Mutations in a nanobody modeled against a HicA family toxin

The target was a type II toxin-antitoxin system HicA family toxin from Alphaproteobacteria, or possibly one domain of it: MPSRVQFLREIRALARARSLFVKVDTKKGKGSHFRVRVGQRVTTIPEKLSPLMTRIIRKQLGLD

The starting binder was a nanobody of 124 residues: QVQLQESGGGLVQPGGSLRLSCAASGFTISLYHMSWVRQAPEKGLEWVSTIAAFTGETYYKDSVKGRFTVSRDNAKNTLYLQMNSLKPEDAAQYYCARLLYFYPGGTTDGIELRGQGTQVTVSS

Here is the predicted structure of the unmutated complex.
Amino acid sequence: MPSRVQFLREIRALARARSLFVKVDTKKGKGSHFRVRVGQRVTTIPEKLSPLMTRIIRKQLGLD
Amino acid sequence: QVQLQESGGGLVQPGGSLRLSCAASGFTISLYHMSWVRQAPEKGLEWVSTIAAFTGETYYKDSVKGRFTVSRDNAKNTLYLQMNSLKPEDAAQYYCARLLYFYPGGTTDGIELRGQGTQVTVSS
């Protein structure tokens, strides 16, 4: 299972390769979720991730 | 296999209330951005509301803020739209939709799945 830190690093790398802006807000998510925006697309990243969740989140951010 | 089924539409008078339901099967709704969109006759599809994946943050078209409430029941895998203070301009076919992506200002782009809809009619 990737950690949230590792997954965020992956997201930043994938976005950089596509010249997309990344904004992470740790205070806007409920509880321990982080709010993440890549370009114009927004989602949240839960503290505990599954492989299914990471696939869905990458798709939601246009990084698949 | 994956499916959305709306229900709860009907005829109401101006100022009335309706609660729409959307039963999802084949996927877990809390993992996706879920939206209500609507279409009046001879008009384009209009975004109404979104409940965000995971946290369930809610977003509304300005004209429905304070009148409509989107929610979900994860145990029943069901999305709801509580519509209060209905106006004639709210009359439309209402669809629930699973979004591929979401913008905070709303969009009808990125719908990857929607149901057949449920009709809301507001008589004057």
């Amino acid at each position: 299972m990737p950690s949230r830190v590792q997954f965020l690093r992956e997201i930043r790398a994938l976005a950089r390769a596509r010249s997309l802006f990344v904004k992470v807000d740790t205070k806007k998510g409920k509880g321990s979720h982080f709010r993440v925006r890549v370009g114009q697309r927004v989602t949240t990243i839960p503290e505990k991730l599954s492989p299914l969740m990471t696939r869905i989140i990458r798709k939601q951010l246009g990084l698949d | 296999q994956v499916q959305l089924q709306e229900s709860g539409g009907g005829l109401v008078q101006p100022g009335g209330s309706l609660r729409l339901s959307c039963a999802a099967s084949g996927f877990t709704i809390s993992l996706y951005h879920m939206s209500w969109v609507r279409q009046a006759p001879e008009k384009g599809l209009e975004w109404v509301s979104t409940i965000a994946a995971f946290t369930g943050e809610t977003y509304y078209k300005d004209s429905v803020k304070g009148r409509f409430t989107v929610s979900r029941d994860n145990a029943k895998n069901t999305l709801y739209l509580q519509m209060n203070s209905l106006k004639p301009e709210d009359a439309a076919q209402y669809y629930c939709a699973r979004l591929l992506y979401f913008y905070p200002g709303g969009t009808t782009d990125g719908i990857e799945l929607r149901g057949q809809g449920t009709q809301v009619t507001v008589s004057s």

The site on the target combined a helical face, carrying Leu52, Met53, Ile56, Ile57, Lys59 and Gln60, with strands carrying Arg35 and Arg41 through Thr44. Loop residues Lys30, His33, Gln40 and Pro46 completed it. The nanobody met this surface with all three of its binding loops, CDR1, CDR2 and CDR3. Residues are numbered sequentially along each chain, not by an antibody scheme.

All structures and binding outcomes here were computed rather than measured. Each mutant was made from, and compared with, the best design up to that point, called the working design.

The binder bearing Thr55 to Ser, in CDR2, was predicted to outperform the starting design by a wide margin. Threonine had rested against target Lys30, His33 and Thr44. Serine kept the latter two contacts and added a backbone hydrogen bond with Thr44. Serine is threonine without its methyl group, so the smaller residue probably let the loop settle against the strand. This mutant became the working design.

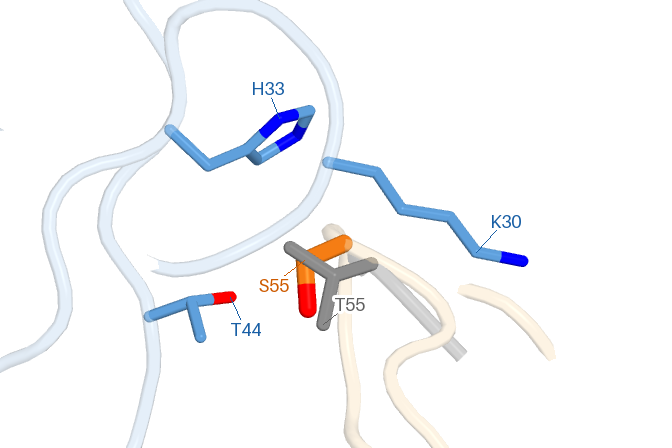
Binder Thr55 to Ser beside target Lys30, His33 and Thr44, with the old side chain gray, the new one orange and target residues blue. Each close-up shows one of several predicted models, with close polar atoms joined by dashes; the text follows the consensus of the predictions, so the two can differ.

The Glu112 to Pro variant, in CDR3, was computed to engage the target more strongly than the working design did. Glutamate had only grazed target Lys59, and proline made no lasting contact, so the contacts did not explain the gain. Proline restricts the backbone and may have steadied the loop. The mutation was carried forward.

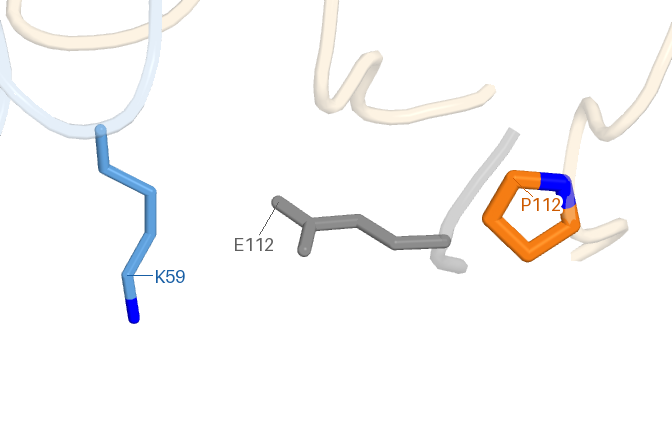
Binder Glu112 to Pro, shown with target Lys59.

With Leu100 to Phe in CDR3, predicted affinity fell sharply. Both side chains lay against target Lys59, and binder Tyr59 even gained a hydrogen bond to target Arg35. No lost contact accounted for the drop, though the larger, rigid ring may have fitted this position poorly. Leucine stayed.

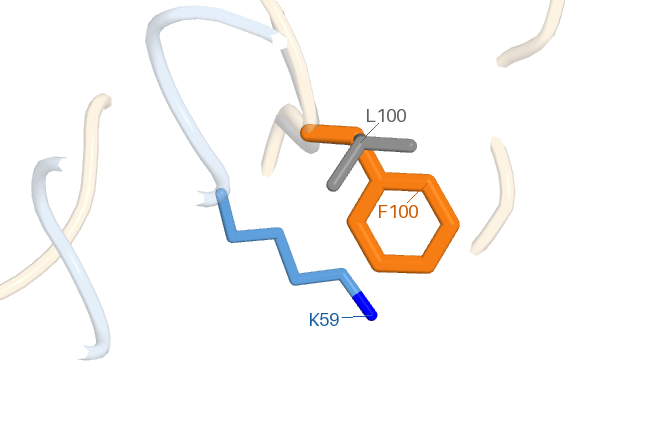
Binder Leu100 to Phe beside target Lys59.

Changing Tyr101 to Thr, also in CDR3, brought a large predicted loss of binding. Tyrosine had leaned on target Arg41 and Gln60, whereas threonine reached only Arg41. Binder His33 also lost a hydrogen bond to target Thr43, and binder Tyr103 lost its packing against Arg41. The disturbance seemed to spread beyond the mutated residue, and the mutant was set aside.

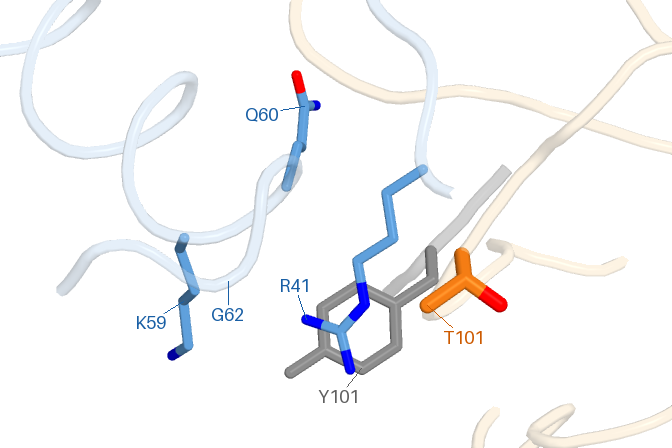
Binder Tyr101 to Thr with target Arg41, Lys59 and Gln60.

The binder bearing Ser55 to Thr, a return to the starting residue, fell far short of the working design in predicted binding. Threonine still touched target His33 and Thr44, but the backbone hydrogen bond with Thr44 disappeared. A regained bond from binder Tyr59 to target Arg35 did not compensate. This supported the idea that even one extra methyl group was costly here, and serine remained.

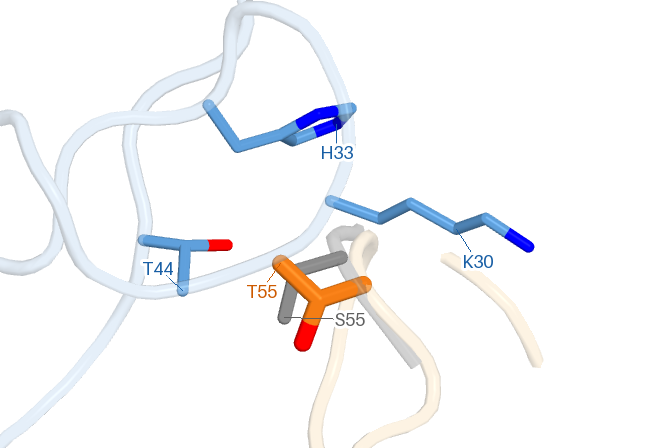
Binder Ser55 to Thr with target Lys30, His33 and Thr44.

The Tyr101 to Gly variant was predicted to engage the target about as strongly as the working design did. Glycine scarcely reached target Arg41 and Gln60, and binder Tyr103 again lost its packing against Arg41. Elsewhere, binder Leu31 met target Leu52, binder Thr108 met target Gln40, and binder Tyr59 bonded to target Arg35. The ring was therefore dispensable, perhaps because glycine's flexibility allowed a compensating fit. The working design kept tyrosine.

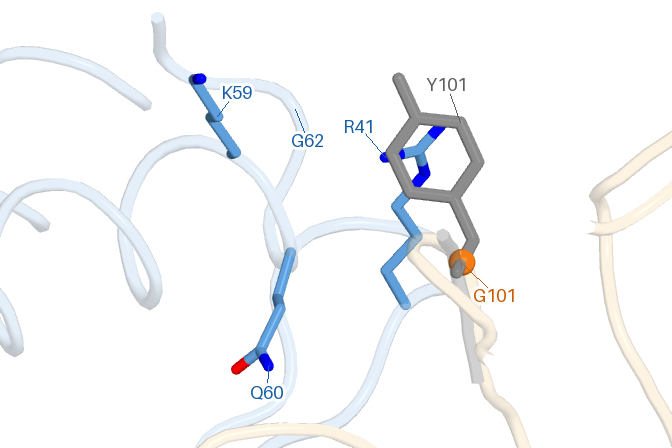
Binder Tyr101 to Gly with target Arg41, Lys59 and Gln60.

With Tyr101 to Ala, computed affinity decreased greatly. Alanine touched target Arg41 but not Gln60, and binder Tyr103 lost its packing against Arg41. Of the contacts gained with glycine, only the bond from binder Tyr59 appeared. Size alone could not explain the series. Possibly alanine and threonine gave up the ring without supplying the backbone freedom needed to adjust. Tyrosine was retained.

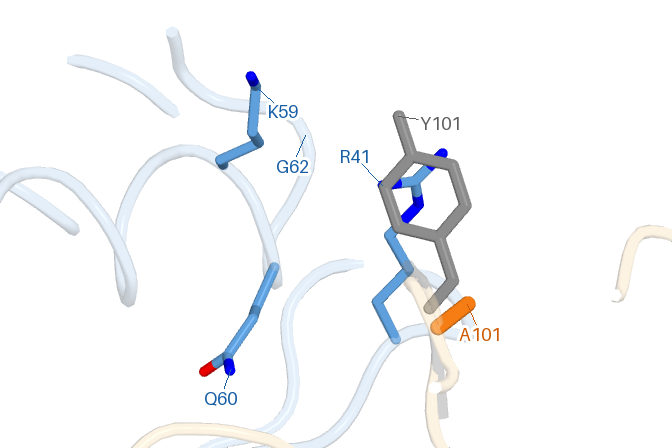
Binder Tyr101 to Ala with target Arg41, Lys59 and Gln60.

Introducing His33 to Leu in CDR1 together with Phe102 to Trp in CDR3 produced a severe predicted loss of binding. Binder His33 had hydrogen bonded to target Thr43 and the backbone of Val42, while binder Phe102 had paired backbone to backbone with Val42. The mutant could not be placed reliably on the target, so its contacts were unknown. Leucine cannot make histidine's side-chain hydrogen bonds, and tryptophan might have crowded the strand, but their effects could not be separated. Neither was kept.

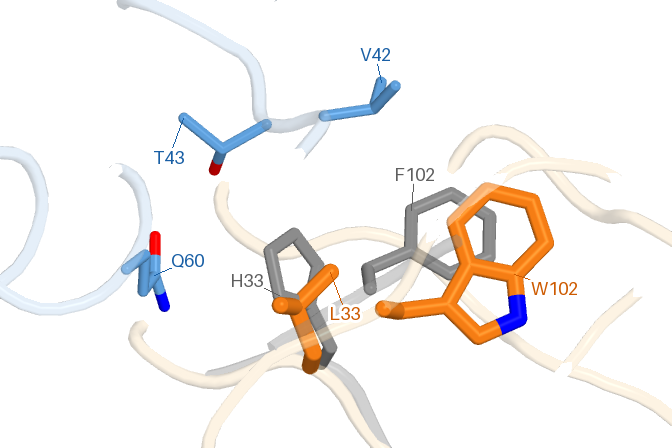
Binder His33 to Leu and Phe102 to Trp with target Val42, Thr43 and Gln60.

The binder bearing Gly56 to Phe, in CDR2, was predicted to underperform the working design. Glycine had brushed target Lys30, and the new ring found no stable partner. Binder Glu57 gained contacts with target His33, and binder Tyr59 with target Arg35, but binder Ser55 lost its backbone hydrogen bond with target Thr44. Replacing glycine probably reshaped the loop, and the mutation was dropped.

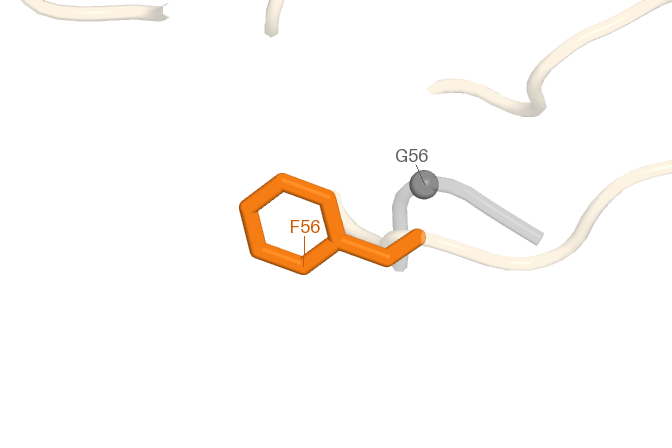
Binder Gly56 to Phe, with no target residue near enough to be drawn.

The Glu57 to Lys variant, also in CDR2, was computed to engage the target far less strongly. Glutamate had formed a salt bridge with target Arg35. Lysine lost it and only skimmed target Lys28 and Lys30. Putting a positive charge among these basic residues likely exchanged attraction for repulsion. Glutamate stayed.

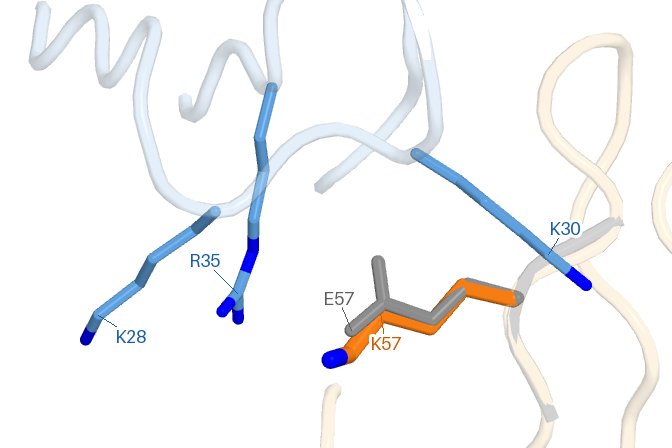
Binder Glu57 to Lys with target Lys28, Lys30 and Arg35.

With Leu31 to Glu in CDR1 and Tyr103 to His in CDR3, predicted affinity dropped steeply. Glutamate preserved leucine's contact with target Ile56 and its backbone hydrogen bond with target Gln60, but brought a charge to a hydrophobic surface. Histidine still touched target Gln40, yet lost tyrosine's packing and hydrogen bond with target Arg41. Binder Phe54 also parted from target Met53. Either mutation could have been responsible, and both were discarded.

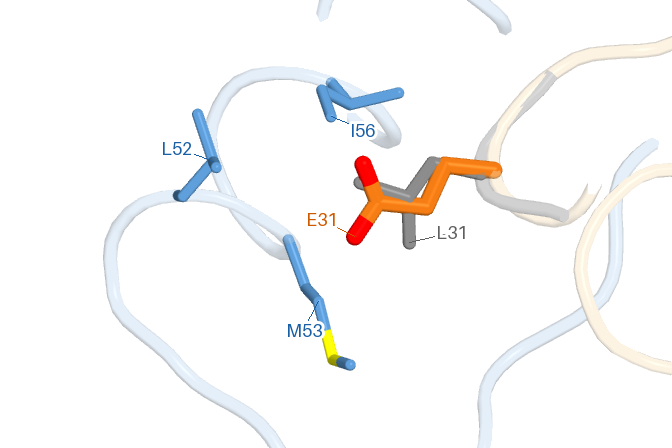
Binder Leu31 to Glu with target Leu52, Met53 and Ile56.

Combining Ala52 to Leu in CDR2 with Tyr103 to Ile improved predicted binding. Alanine had made no persistent contact, while leucine just reached target Val42 and Thr44. Isoleucine lay against target Gln40 and Arg41 as tyrosine had, without the hydrogen bond to Arg41. Binder Leu100 and Phe102 lost their packing against target Lys59 and Val42, respectively. The aliphatic side chains may have fitted the strand better, but the contacts offered no clear explanation, and neither mutation was tested alone. Both entered the working design.

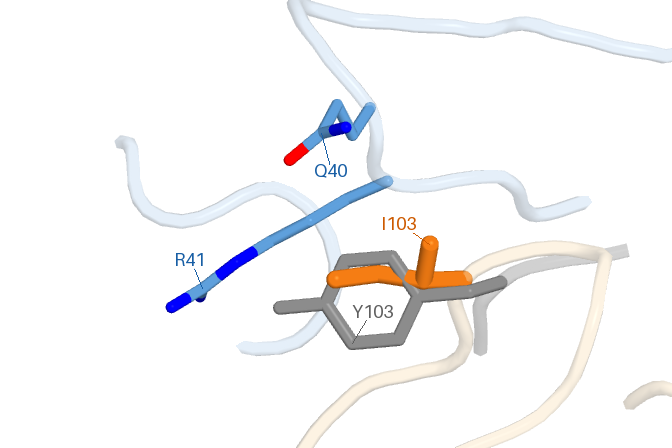
Binder Tyr103 to Ile with target Gln40 and Arg41.

The binder bearing Pro104 to Leu, in CDR3, was predicted to perform much like the working design. Both residues sat against target Val42, suggesting that either nonpolar side chain could cover it. Binder Ile103 lost its contact with target Arg41, while binder Tyr59 gained a hydrogen bond to target Arg35. Proline was left in place.

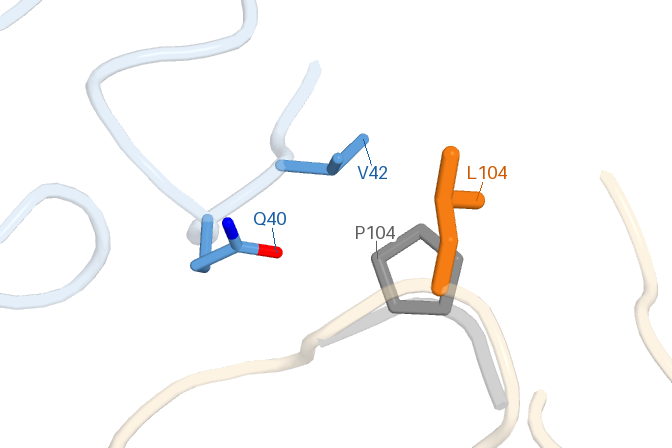
Binder Pro104 to Leu with target Gln40 and Val42.

The His33 to Thr variant of the binder was computed to engage the target less strongly. Histidine had hydrogen bonded to target Thr43 and the Val42 backbone, and had pressed against Thr43 and Gln60. Threonine made only glancing contact with those last two, probably being too short to supply the same bonds despite its hydroxyl. Closer packing of binder Leu52 against target Thr44 did not make up the difference, so histidine stayed.

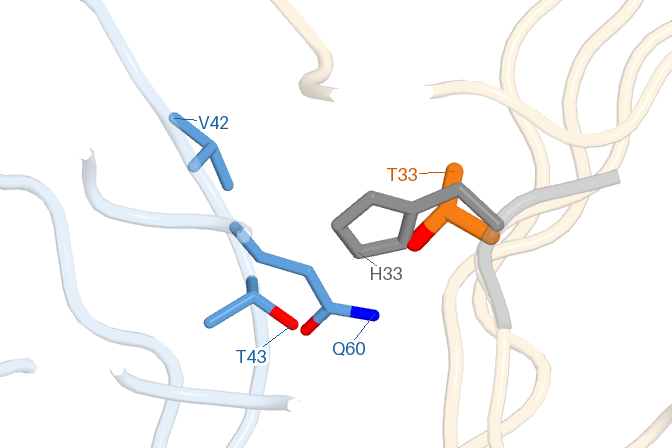
Binder His33 to Thr with target Val42, Thr43 and Gln60.

With Ala53 to Leu and Ser55 to Tyr, both in CDR2, predicted affinity fell far below that of the working design. Each old residue had made a backbone hydrogen bond with target Thr44, and both bonds vanished. Leucine instead met target Gln60, and tyrosine lay against target Lys30 and His33. Added bulk at one or both positions plausibly pushed the loop off the strand. The pair was rejected.

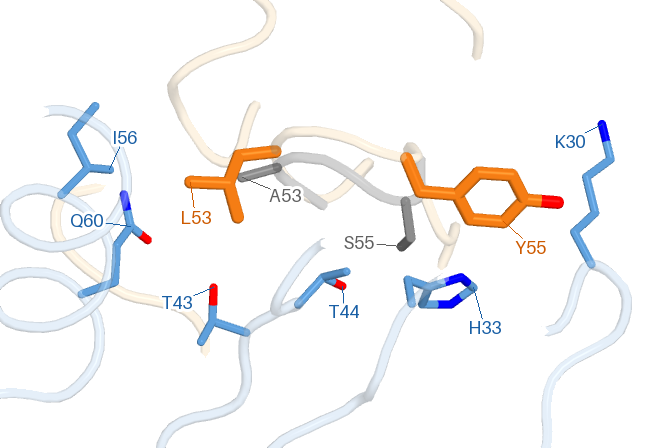
Binder Ala53 to Leu and Ser55 to Tyr with target Lys30, His33, Thr44 and Gln60.

Making Phe54 to Ser together with Gly56 to Asp, in the same loop, weakened predicted binding. Phenylalanine had nestled against the nonpolar target residues Pro46, Met53 and Ile57. Serine exchanged that packing for a backbone hydrogen bond with target His33. Aspartate lost glycine's faint contact with target Lys30, and binder Ser55 lost its bond with target Thr44, as it had with Gly56 to Phe. Both lost packing and altered loop shape could have contributed. Neither mutation was adopted.

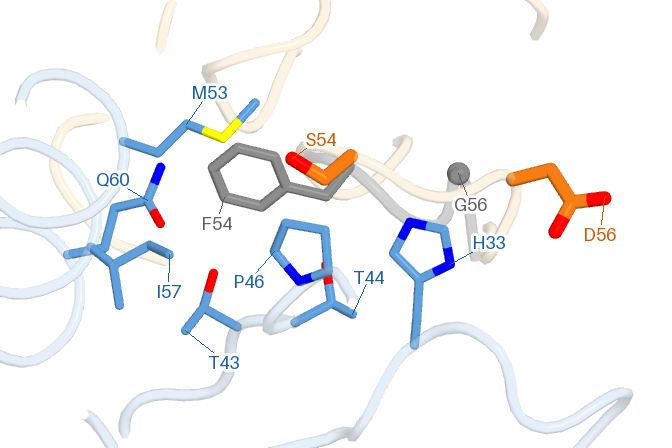
Binder Phe54 to Ser and Gly56 to Asp with target His33, Thr44, Pro46, Met53 and Ile57.

The binder bearing Leu100 to Gln roughly matched the working design in predicted binding. By this stage leucine only brushed target Lys59 and Gln60, and glutamine did the same. This peripheral position seemed to accept a flexible polar side chain, although it had not accepted phenylalanine in an earlier working design. Leucine was kept.

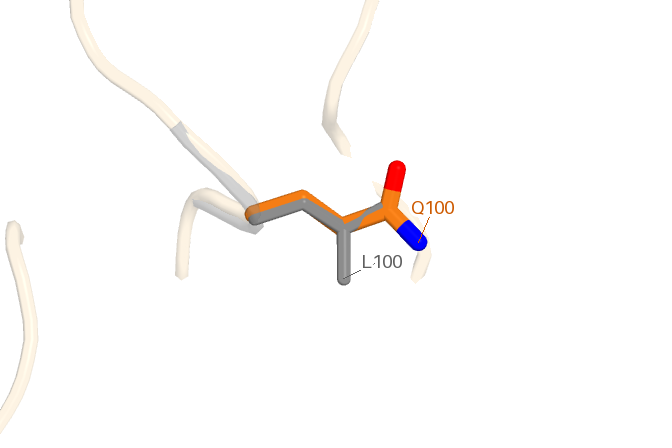
Binder Leu100 to Gln, with no target residue near enough to be drawn.

The best design overall carried Ala52 to Leu, Thr55 to Ser, Tyr103 to Ile and Glu112 to Pro. It was predicted to bind far better than the start, and its interface was modeled with confidence.

Its sequence was: QVQLQESGGGLVQPGGSLRLSCAASGFTISLYHMSWVRQAPEKGLEWVSTILAFSGETYYKDSVKGRFTVSRDNAKNTLYLQMNSLKPEDAAQYYCARLLYFIPGGTTDGIPLRGQGTQVTVSS

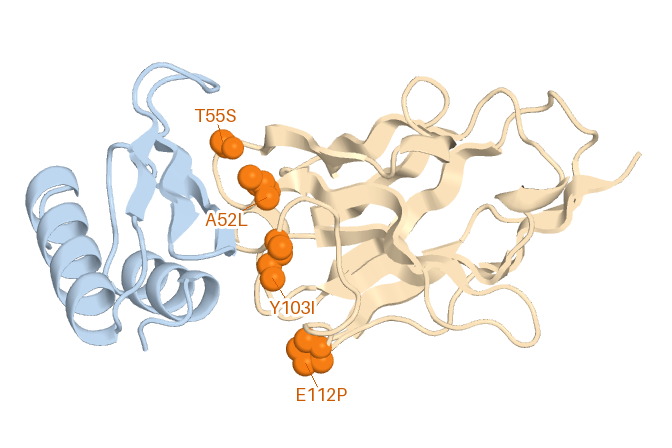
The whole final complex, with the target pale blue, the binder pale orange and side chains that differ from the start as orange spheres.

The predictions favored a binder that hydrogen bonded along the target strand from Val42 to Thr44. Binder His33 supplied a polar ring with enough reach, Phe102 supplied backbone pairing, and Ala53 and Ser55 held target Thr44. Small residues suited that part of CDR2, most clearly serine at 55 and glycine at 56. Around this core, the favored design placed hydrophobic Leu31 and Phe54 against the target helix and acidic Glu57 opposite target Arg35, although positions 31, 53, 54 and 102 were only changed in pairs. The predictions also favored binder Leu52 with Ile103, proline at 112, tyrosine or glycine at 101, and either proline or leucine at 104.

They disfavored added bulk at binder positions 55 and 56, a positive charge at 57, replacement of His33, phenylalanine at 100, and alanine or threonine at 101. With less certainty, they also argued against charged or small polar side chains facing the target's hydrophobic helix.